Designing an antibody against holo-[acyl-carrier-protein] synthase

The target is holo-[acyl-carrier-protein] synthase from Undibacterium.

Target sequence (residues written without a prefix): MIFGIGTDIVRSARIEQALQKREGRFAEKILGPQELNAFHYRSQPHFSKAVRYLATRFAAKEALSKAMGTGFRNPLSWHGVQVLNSDNGRPIFVFGEELQAWFQSRRLSAHVTISDEHEYAVAFVVIESLDSVCQK

Starting Fv (H: marks heavy and L: light, each numbered sequentially): VH: EVQLVESGGGLVQPGRSLRLSCAASGFTFSKSNMHWVRQVPGKGLEWVSGIYWYGGTSGYVKSVKGRFTISRDNAKNSLYLQMNSLRAEDTALYYCVKASYDSSGYPYLGSWGQGTLVTVSS VL: DIQMTQSPSTLSASVGDRVTITCRASQSVYSYLAWYQQKPGKAPKFLIYKASKLARGTPSRFSGSGDGTEFSLTISSLQPDDFATYYCLELFSSPYTFGQGTKVEIK

Predicted complex (target, then binder):
Amino acid sequence: MIFGIGTDIVRSARIEQALQKREGRFAEKILGPQELNAFHYRSQPHFSKAVRYLATRFAAKEALSKAMGTGFRNPLSWHGVQVLNSDNGRPIFVFGEELQAWFQSRRLSAHVTISDEHEYAVAFVVIESLDSVCQK
Amino acid sequence: EVQLVESGGGLVQPGRSLRLSCAASGFTFSKSNMHWVRQVPGKGLEWVSGIYWYGGTSGYVKSVKGRFTISRDNAKNSLYLQMNSLRAEDTALYYCVKASYDSSGYPYLGSWGQGTLVTVSS
Amino acid sequence: DIQMTQSPSTLSASVGDRVTITCRASQSVYSYLAWYQQKPGKAPKFLIYKASKLARGTPSRFSGSGDGTEFSLTISSLQPDDFATYYCLELFSSPYTFGQGTKVEIK
Repeated sequence: MIFGIGTDIVRSARIEQALQKREGRFAEKILGPQELNAFHYRSQPHFSKAVRYLATRFAAKEALSKAMGTGFRNPLSWHGVQVLNSDNGRPIFVFGEELQAWFQSRRLSAHVTISDEHEYAVAFVVIESLDSVCQK
Repeated sequence: EVQLVESGGGLVQPGRSLRLSCAASGFTFSKSNMHWVRQVPGKGLEWVSGIYWYGGTSGYVKSVKGRFTISRDNAKNSLYLQMNSLRAEDTALYYCVKASYDSSGYPYLGSWGQGTLVTVSS
Repeated sequence: DIQMTQSPSTLSASVGDRVTITCRASQSVYSYLAWYQQKPGKAPKFLIYKASKLARGTPSRFSGSGDGTEFSLTISSLQPDDFATYYCLELFSSPYTFGQGTKVEIK
């Protein structure tokens, strides 16, 4: 059963402008620790790749907010979720303790896919309910 | 070639303070995440604290939180650990450690100094 | 906070033996796990990160596997240089946690 869906499209130029205005503190506000490592790695020597990376994570977290229907307020925060890669390179959500509990208590699972070109990043999120499988 | 040289260790009484320093060379210090890891002689390793390249802390182990402060001076290529209210259980060899990560952000503690010994005893 | 349980504490083996060391995390650390080797009087030496990726210079007889909560380090054919203490480290959630260590000794 689908609990919710969300999509978001982000212009890379918007992200670049935010980074220039904040001495790099914008990335720190959006990205969790492992994401920040990946961002920093990409900023050397190709800052444009770091901008695209941040745009994808921003779009994915916005899409998650829409799929949840909660906005960026308890239980969802920018640091309460990371968009990391599985061993096969597919993006996955990794939740902090509070958000993980929220999903588990409702028996929900989230899935994300990301596509980007030089100007845009797009993310699509599906949240499914696990209760539909032989539960009742 | 990465070189990390710790200093500032020694014998100190409980309740006193000590400041550890680490001089870094052979890499771009201002672009590197740094950590302190300690080891009680004959025992295992314990992560103490970390600091990001931009100066934010990644945290502290519970037993030192509120007593120890990690800091860095990128102009001097130096990492510091201010250790206040020292206790006997803080006795250990303290390593300065440079972290690295790959393009997907998988971290590892790649380069280690030889350590500086702190002994807290009355 | 994440607990890392490493086993065995001590392992006696002969040159040529296949040796396996395990680490278990109290909650998922995904693949944010590294392995270190330490000889007496020396700083730890980095061996493996991302659970299975060998560091440059790590001999191919070393391998790592696992993800989530269960991880292992295997030495396919133990060499004299491999007698040391081994540690796992999770680098997923601060405060970061080492396993207690496994001492590999000559039988």

All structures and binding effects described here are computer predictions, not laboratory measurements.

1. The first candidate changes H:Tyr54 to Phe, and predicted binding is improved. In the second heavy-chain loop, the tyrosine rests against target Glu28 and Leu36. Phenylalanine keeps both and also reaches Gly24, perhaps because a ring without a hydroxyl settles more easily against this helix. The candidate becomes the reference, on which later mutations are built and judged.

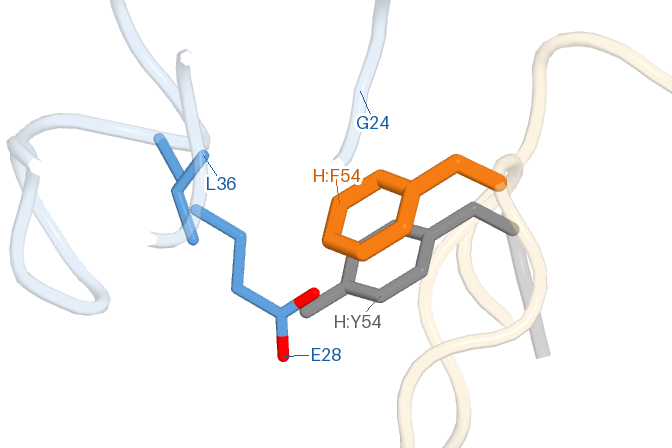
H:Tyr54 to Phe, with the old side chain gray, the new one orange, and target Gly24, Glu28 and Leu36 blue. Dashes in these pictures mark polar contacts in a single prediction; only those that persist from model to model count as bonds in the text.

2. H:Ser32 to Val with L:Tyr30 to Gly is strongly disfavored by the calculation. The serine only grazes His40, while the tyrosine covers Val94 on a target strand. Glycine would give up that hydrophobic cover, but the candidate has no reliable bound structure, and neither mutation can be blamed alone.

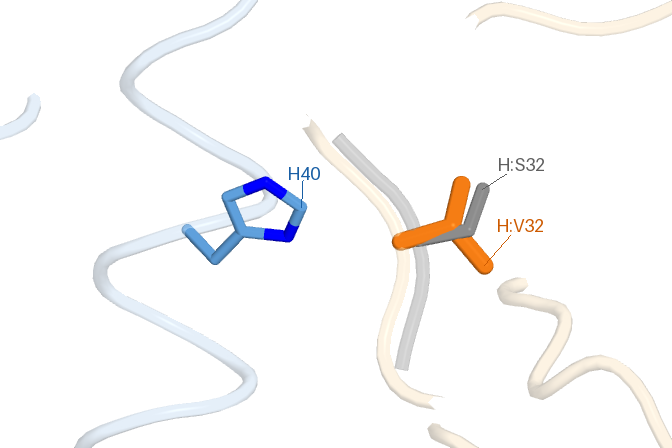
H:Ser32 to Val near target His40, overlaid on the reference pose.

3. With H:Phe54 to Val and H:Asp102 to Ser, predicted affinity is much lower. Valine is probably too short to span Gly24, Glu28 and Leu36 as the ring does. The aspartate hardly meets Tyr41, though it might help shape the third heavy-chain loop. The new complex is too uncertain to test either idea.

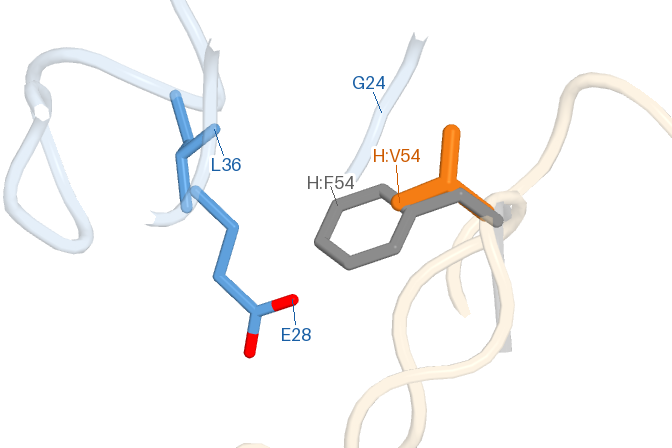
H:Phe54 to Val on the reference pose, beside target Gly24, Glu28 and Leu36.

4. Changing H:Tyr101 to Phe and L:Phe92 to Ile gives a candidate far inferior by the score, with no dependable pose. In the reference, H:Tyr101 lies along Asn37, His40 and Tyr41 and hydrogen-bonds to His40. L:Phe92 sits against Gln34 and Val94, its backbone bonding to Gln34. The cost could come from the missing hydroxyl or from replacing a flat ring with a branched side chain.

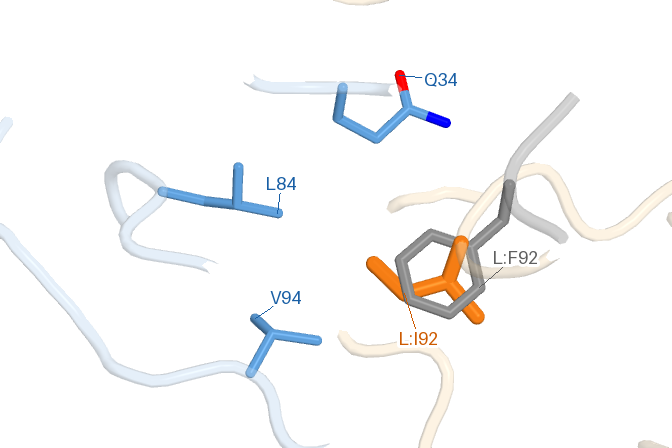
L:Phe92 to Ile with target Gln34, Leu84 and Val94.

5. L:Tyr32 to Phe comes with L:Tyr96 to Pro, and predicted binding is sharply reduced. L:Tyr32 leans on Gln34 and Leu84, whereas L:Tyr96 just brushes Pro33. The mutated antibody cannot be placed reliably. Phenylalanine preserves the ring, so the more suspect change is proline, which restricts the backbone and could distort the third light-chain loop.

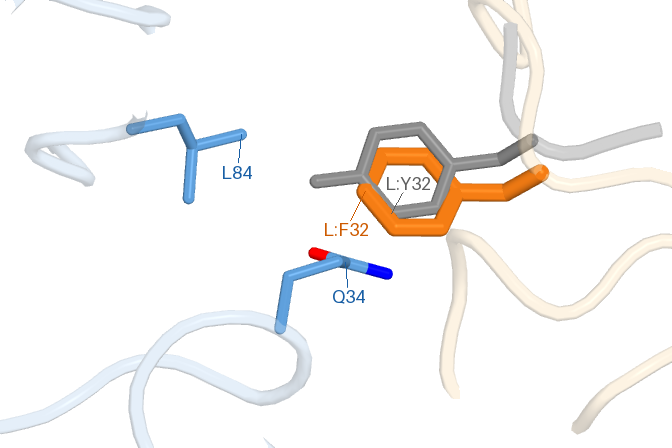
L:Tyr32 to Phe beside target Gln34 and Leu84.

6. H:Tyr106 to Glu, on its own, is expected to give a much weaker binder. The tyrosine makes only glancing contact with Asn85, which does not explain so large a loss, and no trustworthy complex emerges. The ring may support its own loop, or a negative charge may be unwelcome near target Asp87.

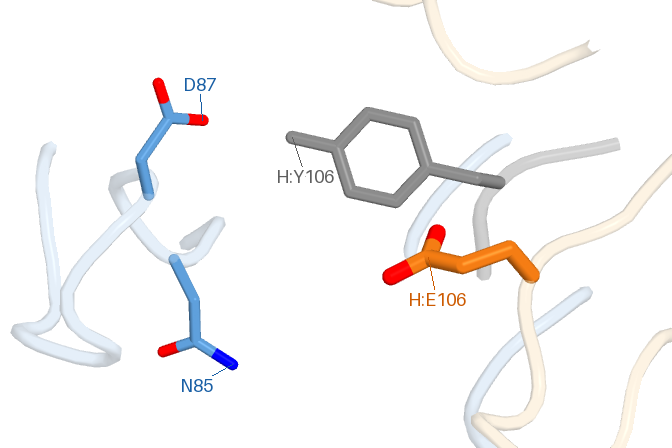
H:Tyr106 to Glu near target Asn85 and Asp87, overlaid on the reference pose.

7. The calculation heavily disfavors H:Tyr52 to Met combined with L:Tyr32 to Glu. The original rings meet Leu36 on the heavy side and Gln34 and Leu84 on the light side. Where their replacements sit is uncertain, but methionine is more flexible than a ring, and charged glutamate is a poor partner for leucine.

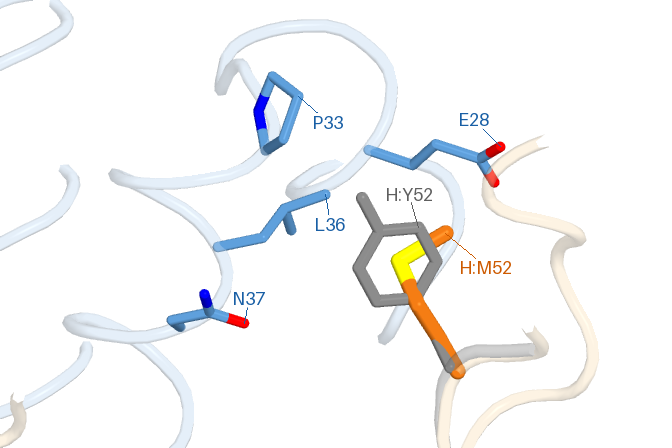
H:Tyr52 to Met on the reference pose, with target Glu28, Pro33, Leu36 and Asn37.

8. For H:Asp102 to Leu plus L:Phe92 to Gly, predicted affinity is far lower. The aspartate is at the fringe of Tyr41, while the phenylalanine presses on Gln34 and Val94. Glycine removes that ring and may loosen the backbone that bonds to Gln34. With no credible pose and both mutations present, this remains an inference.

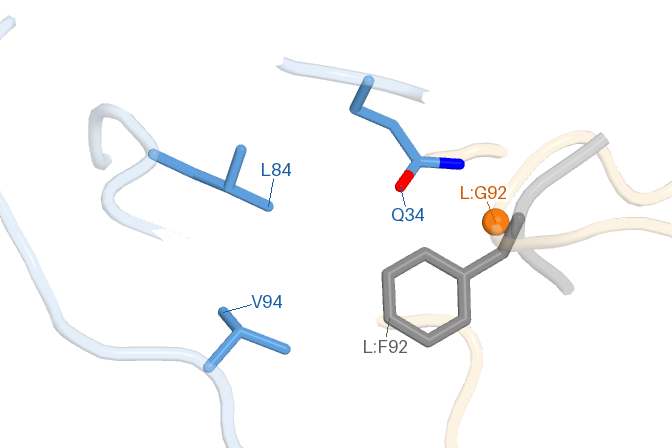
L:Phe92 to Gly on the reference pose, near target Gln34, Leu84 and Val94.

9. H:Ala99 to Gln with L:Tyr32 to Phe is favored by the calculation. Alanine has no lasting target contact, but the longer glutamine hydrogen-bonds to Asn37, amide to amide. L:Phe32 keeps Gln34 and lets go of Leu84. Elsewhere, H:Tyr101 gains a hydrogen bond to Asn37, H:Trp53 reaches Leu36 and H:Phe54 reaches Arg25. In exchange, H:Ser103 loses its packing with Tyr41 and backbone bond to Arg42, and H:Gly105 its backbone bond to Asn37. Glutamine is a plausible but unproven source of the gain. Both mutations enter the reference.

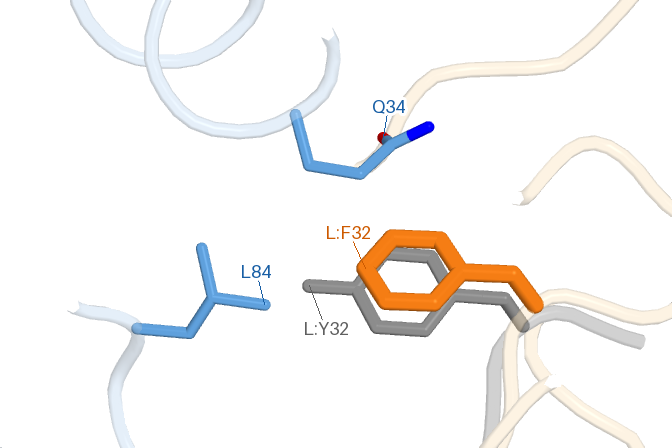
L:Tyr32 to Phe with target Gln34 and Leu84.

10. L:Phe32 to Tyr, a reversal, is paired with L:Phe92 to Trp, and predicted affinity is higher. Either ring at L:32 touches Gln34. Tryptophan retains the backbone bond to Gln34 and the packing against Gln34 and Val94, then extends to Leu84. Its larger ring seems to suit this hydrophobic strand surface, although the restored hydroxyl may contribute. This candidate is the new reference.

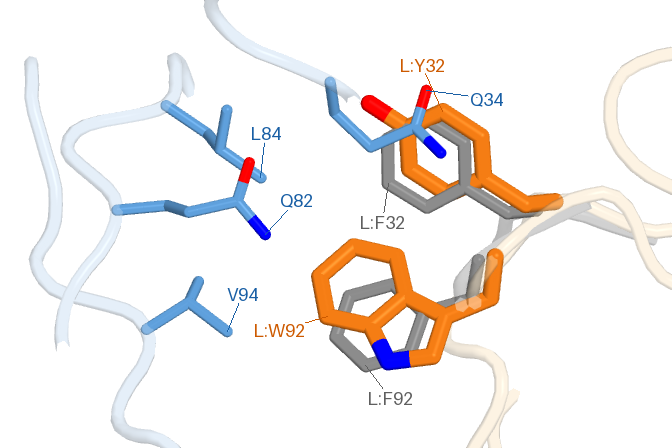
L:Phe92 to Trp and L:Phe32 to Tyr among target Gln34, Gln82, Leu84 and Val94.

11. H:Gln99 to Asn with H:Tyr101 to Thr is inferior by the score. Asparagine has the same amide on a shorter stem and no longer holds Asn37. Threonine still touches Asn37 but gives up the hydrogen bonds to Asn37 and His40 and the packing with His40 and Tyr41. H:Ser103 also trades its backbone bond to Tyr41 for simple contact. Both replacements appear to lack reach.

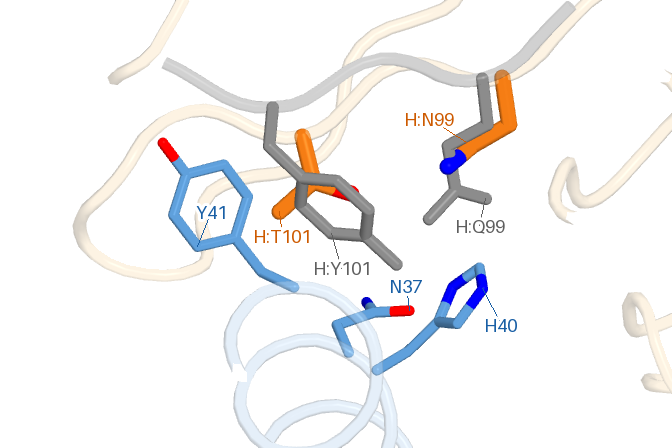
H:Tyr101 to Thr and H:Gln99 to Asn facing target Asn37, His40 and Tyr41.

12. H:Phe54 to Tyr restores the starting residue, and predicted binding is greatly reduced. Tyrosine keeps contact with Glu28 and even hydrogen-bonds to it, but leaves Gly24 and Arg25. An exposed hydrogen bond competes with water, so it may be poor compensation for a snug ring. This agrees with the first candidate.

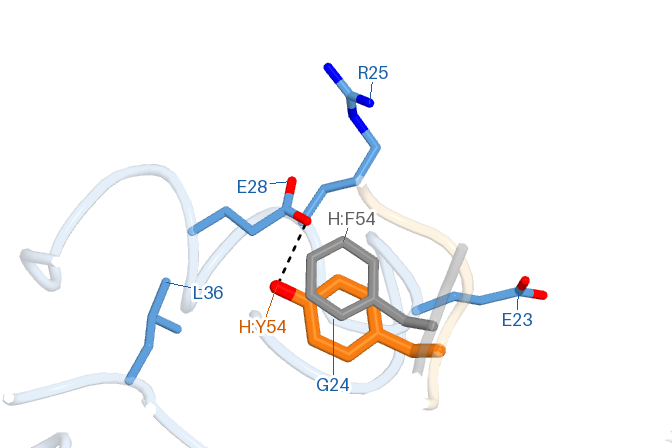
H:Phe54 to Tyr with target Glu23, Gly24, Arg25, Glu28 and Leu36.

13. After H:Tyr101 to Phe and L:Pro95 to Lys, predicted binding is essentially unchanged, and the reference stays. Phenylalanine loses the hydrogen bonds to Asn37 and His40 yet still lies along both and Tyr41. Neither residue at L:95 steadily engages the target, though neighboring L:Ser94 now meets Pro33. Unless the mutations offset each other, the ring at H:101 matters more than its hydroxyl, which casts suspicion on L:Ile92 in candidate 4.

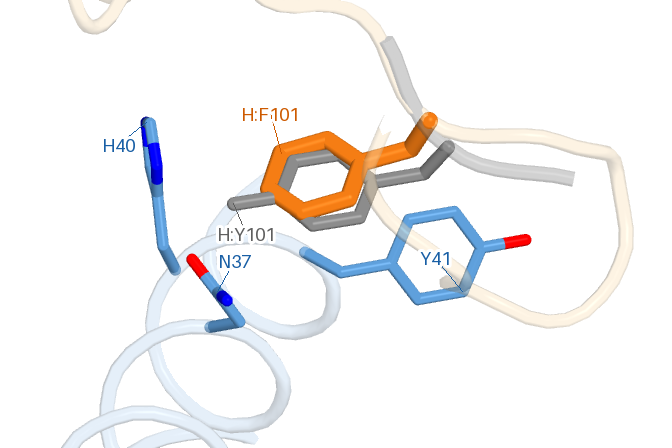
H:Tyr101 to Phe alongside target Asn37, His40 and Tyr41.

14. A candidate with H:Tyr52 to Pro and H:Ser104 to Thr is expected to be a far weaker binder. Proline abandons Leu36 and scarcely reaches His40, while either residue at H:104 only skims Tyr41. H:Trp53 comes off Leu36 and Phe39, and H:Lys31 loses its backbone bond to His40. Proline probably reshapes the second heavy-chain loop, and new hydrogen bonds from H:Thr57 to Glu28 do not make up the difference.

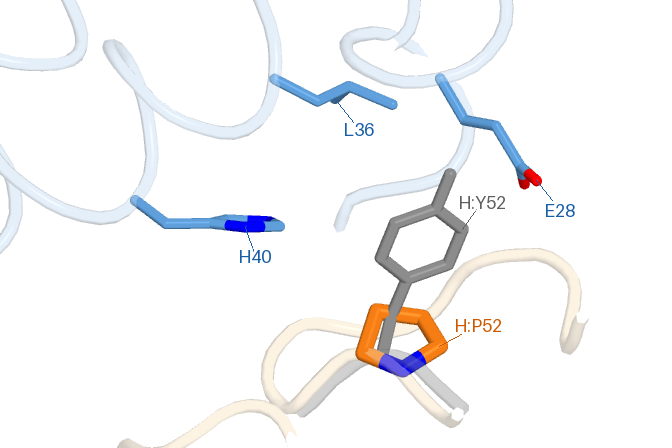
H:Tyr52 to Pro near target Glu28, Leu36 and His40.

15. H:Gly55 to Phe is strongly disfavored by the calculation. Glycine just grazes Arg25, whereas the new ring contacts Glu23, Gly24 and Glu28. Its neighbors rearrange: H:Tyr52 picks up His40, and H:Phe54 picks up Phe39 and His40. However, H:Trp53 again loses Leu36 and Phe39, and H:Lys31 its bond to His40. The added bulk seems to displace a better arrangement.

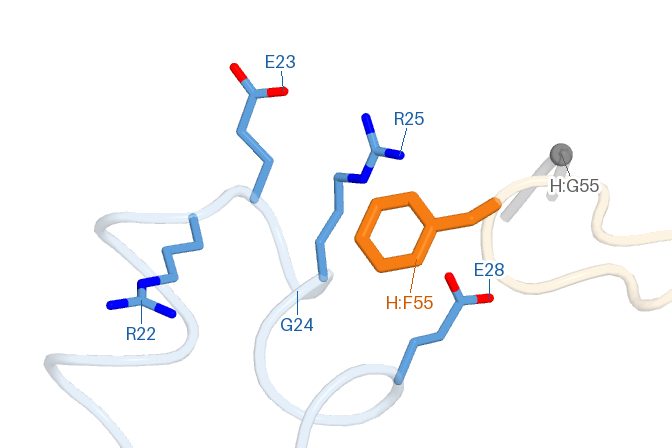
H:Gly55 to Phe beside target Arg22, Glu23, Gly24, Arg25 and Glu28.

16. Combining H:Gly55 to Tyr with L:Trp92 to Leu leaves predicted affinity much lower and the binding mode unresolved. Tyrosine may crowd the loop near Arg25, much as phenylalanine appears to. Leucine is hydrophobic but offers less surface than tryptophan for covering Gln34, Leu84 and Val94. Either could be responsible.

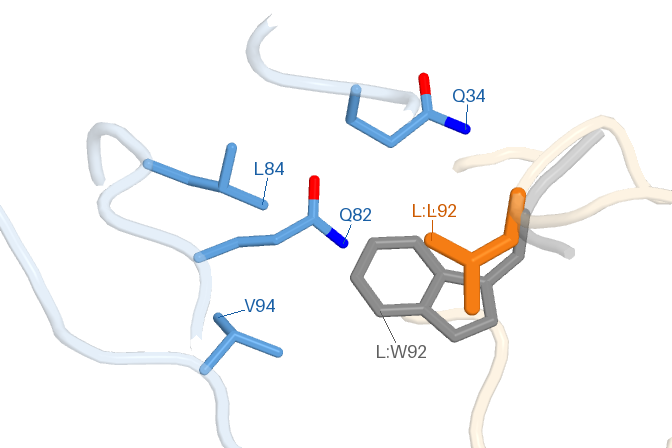
L:Trp92 to Leu on the reference pose, with target Gln34, Gln82, Leu84 and Val94.

17. H:Asn33 to Asp with H:Gly55 to Asn is far inferior by the score. H:Asn33 lightly touches Asn37 and His40, and H:Gly55 lightly touches Arg25, so contacts explain little, and the candidate has no convincing pose. Aspartate may put a charge where it is poorly solvated, or the loop may need the backbone freedom of glycine.

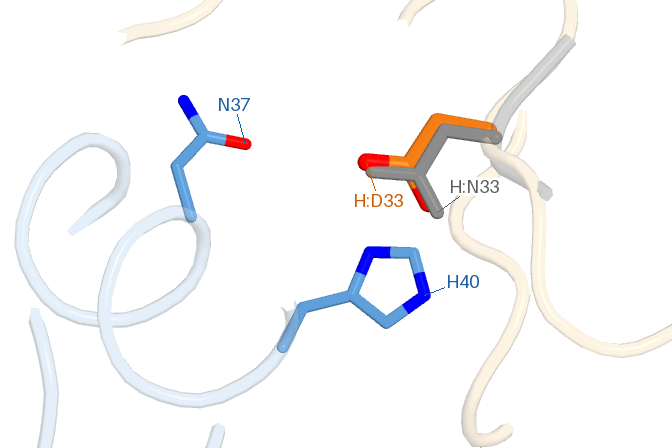
H:Asn33 to Asp near target Asn37 and His40, overlaid on the reference pose.

The best design is candidate 10, which differs from the start by H:Tyr54 to Phe, H:Ala99 to Gln and L:Phe92 to Trp. Its predicted binding is greatly improved over the starting antibody, and its interface is modelled with confidence.

Final sequence: VH: EVQLVESGGGLVQPGRSLRLSCAASGFTFSKSNMHWVRQVPGKGLEWVSGIYWFGGTSGYVKSVKGRFTISRDNAKNSLYLQMNSLRAEDTALYYCVKQSYDSSGYPYLGSWGQGTLVTVSS VL: DIQMTQSPSTLSASVGDRVTITCRASQSVYSYLAWYQQKPGKAPKFLIYKASKLARGTPSRFSGSGDGTEFSLTISSLQPDDFATYYCLELWSSPYTFGQGTKVEIK

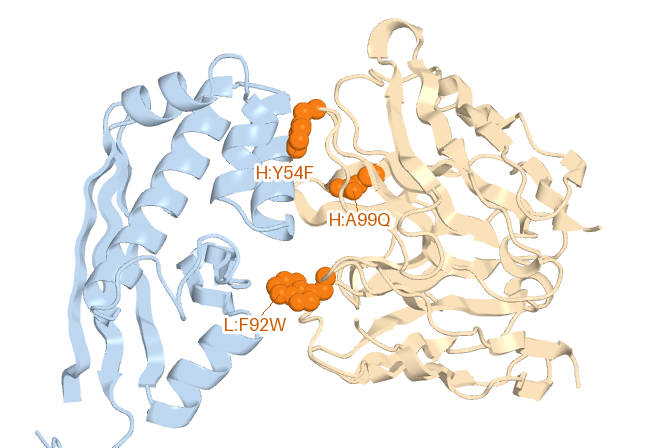
The final complex, with the target pale blue, the antibody pale orange and side chains that differ from the start as orange spheres.

Against this target, the predictions favor aromatic rings arranged around a few polar anchors. On the helical surface, H:Phe54 covers Gly24, Arg25 and Glu28, and its advantage over tyrosine is the best isolated lesson. H:Tyr52 meets Leu36, and H:Trp53 spans Leu36, Phe39 and His40. H:101 appears to need a ring along Asn37, His40 and Tyr41, with the hydroxyl optional, while glutamine at H:99 has the length to bond to Asn37.

On the light chain, the favored combination is a broad tryptophan at L:92 over Gln34, Leu84 and Val94, supported by L:Tyr30 on Val94 and an aromatic L:32 on Gln34. Backbone hydrogen bonds complete the interface, from L:Leu91 and L:Trp92 to Gln34, H:Lys31 to His40 and Gln44, and H:Ser103 to Tyr41.

The predictions argue for keeping H:Gly55 and H:Tyr106, despite their faint contacts. Paired mutations also caution against shrinking the interface rings or introducing prolines or acidic residues into these loops. New contacts are best avoided when they pull H:Trp53 or H:Phe54 away from their partners.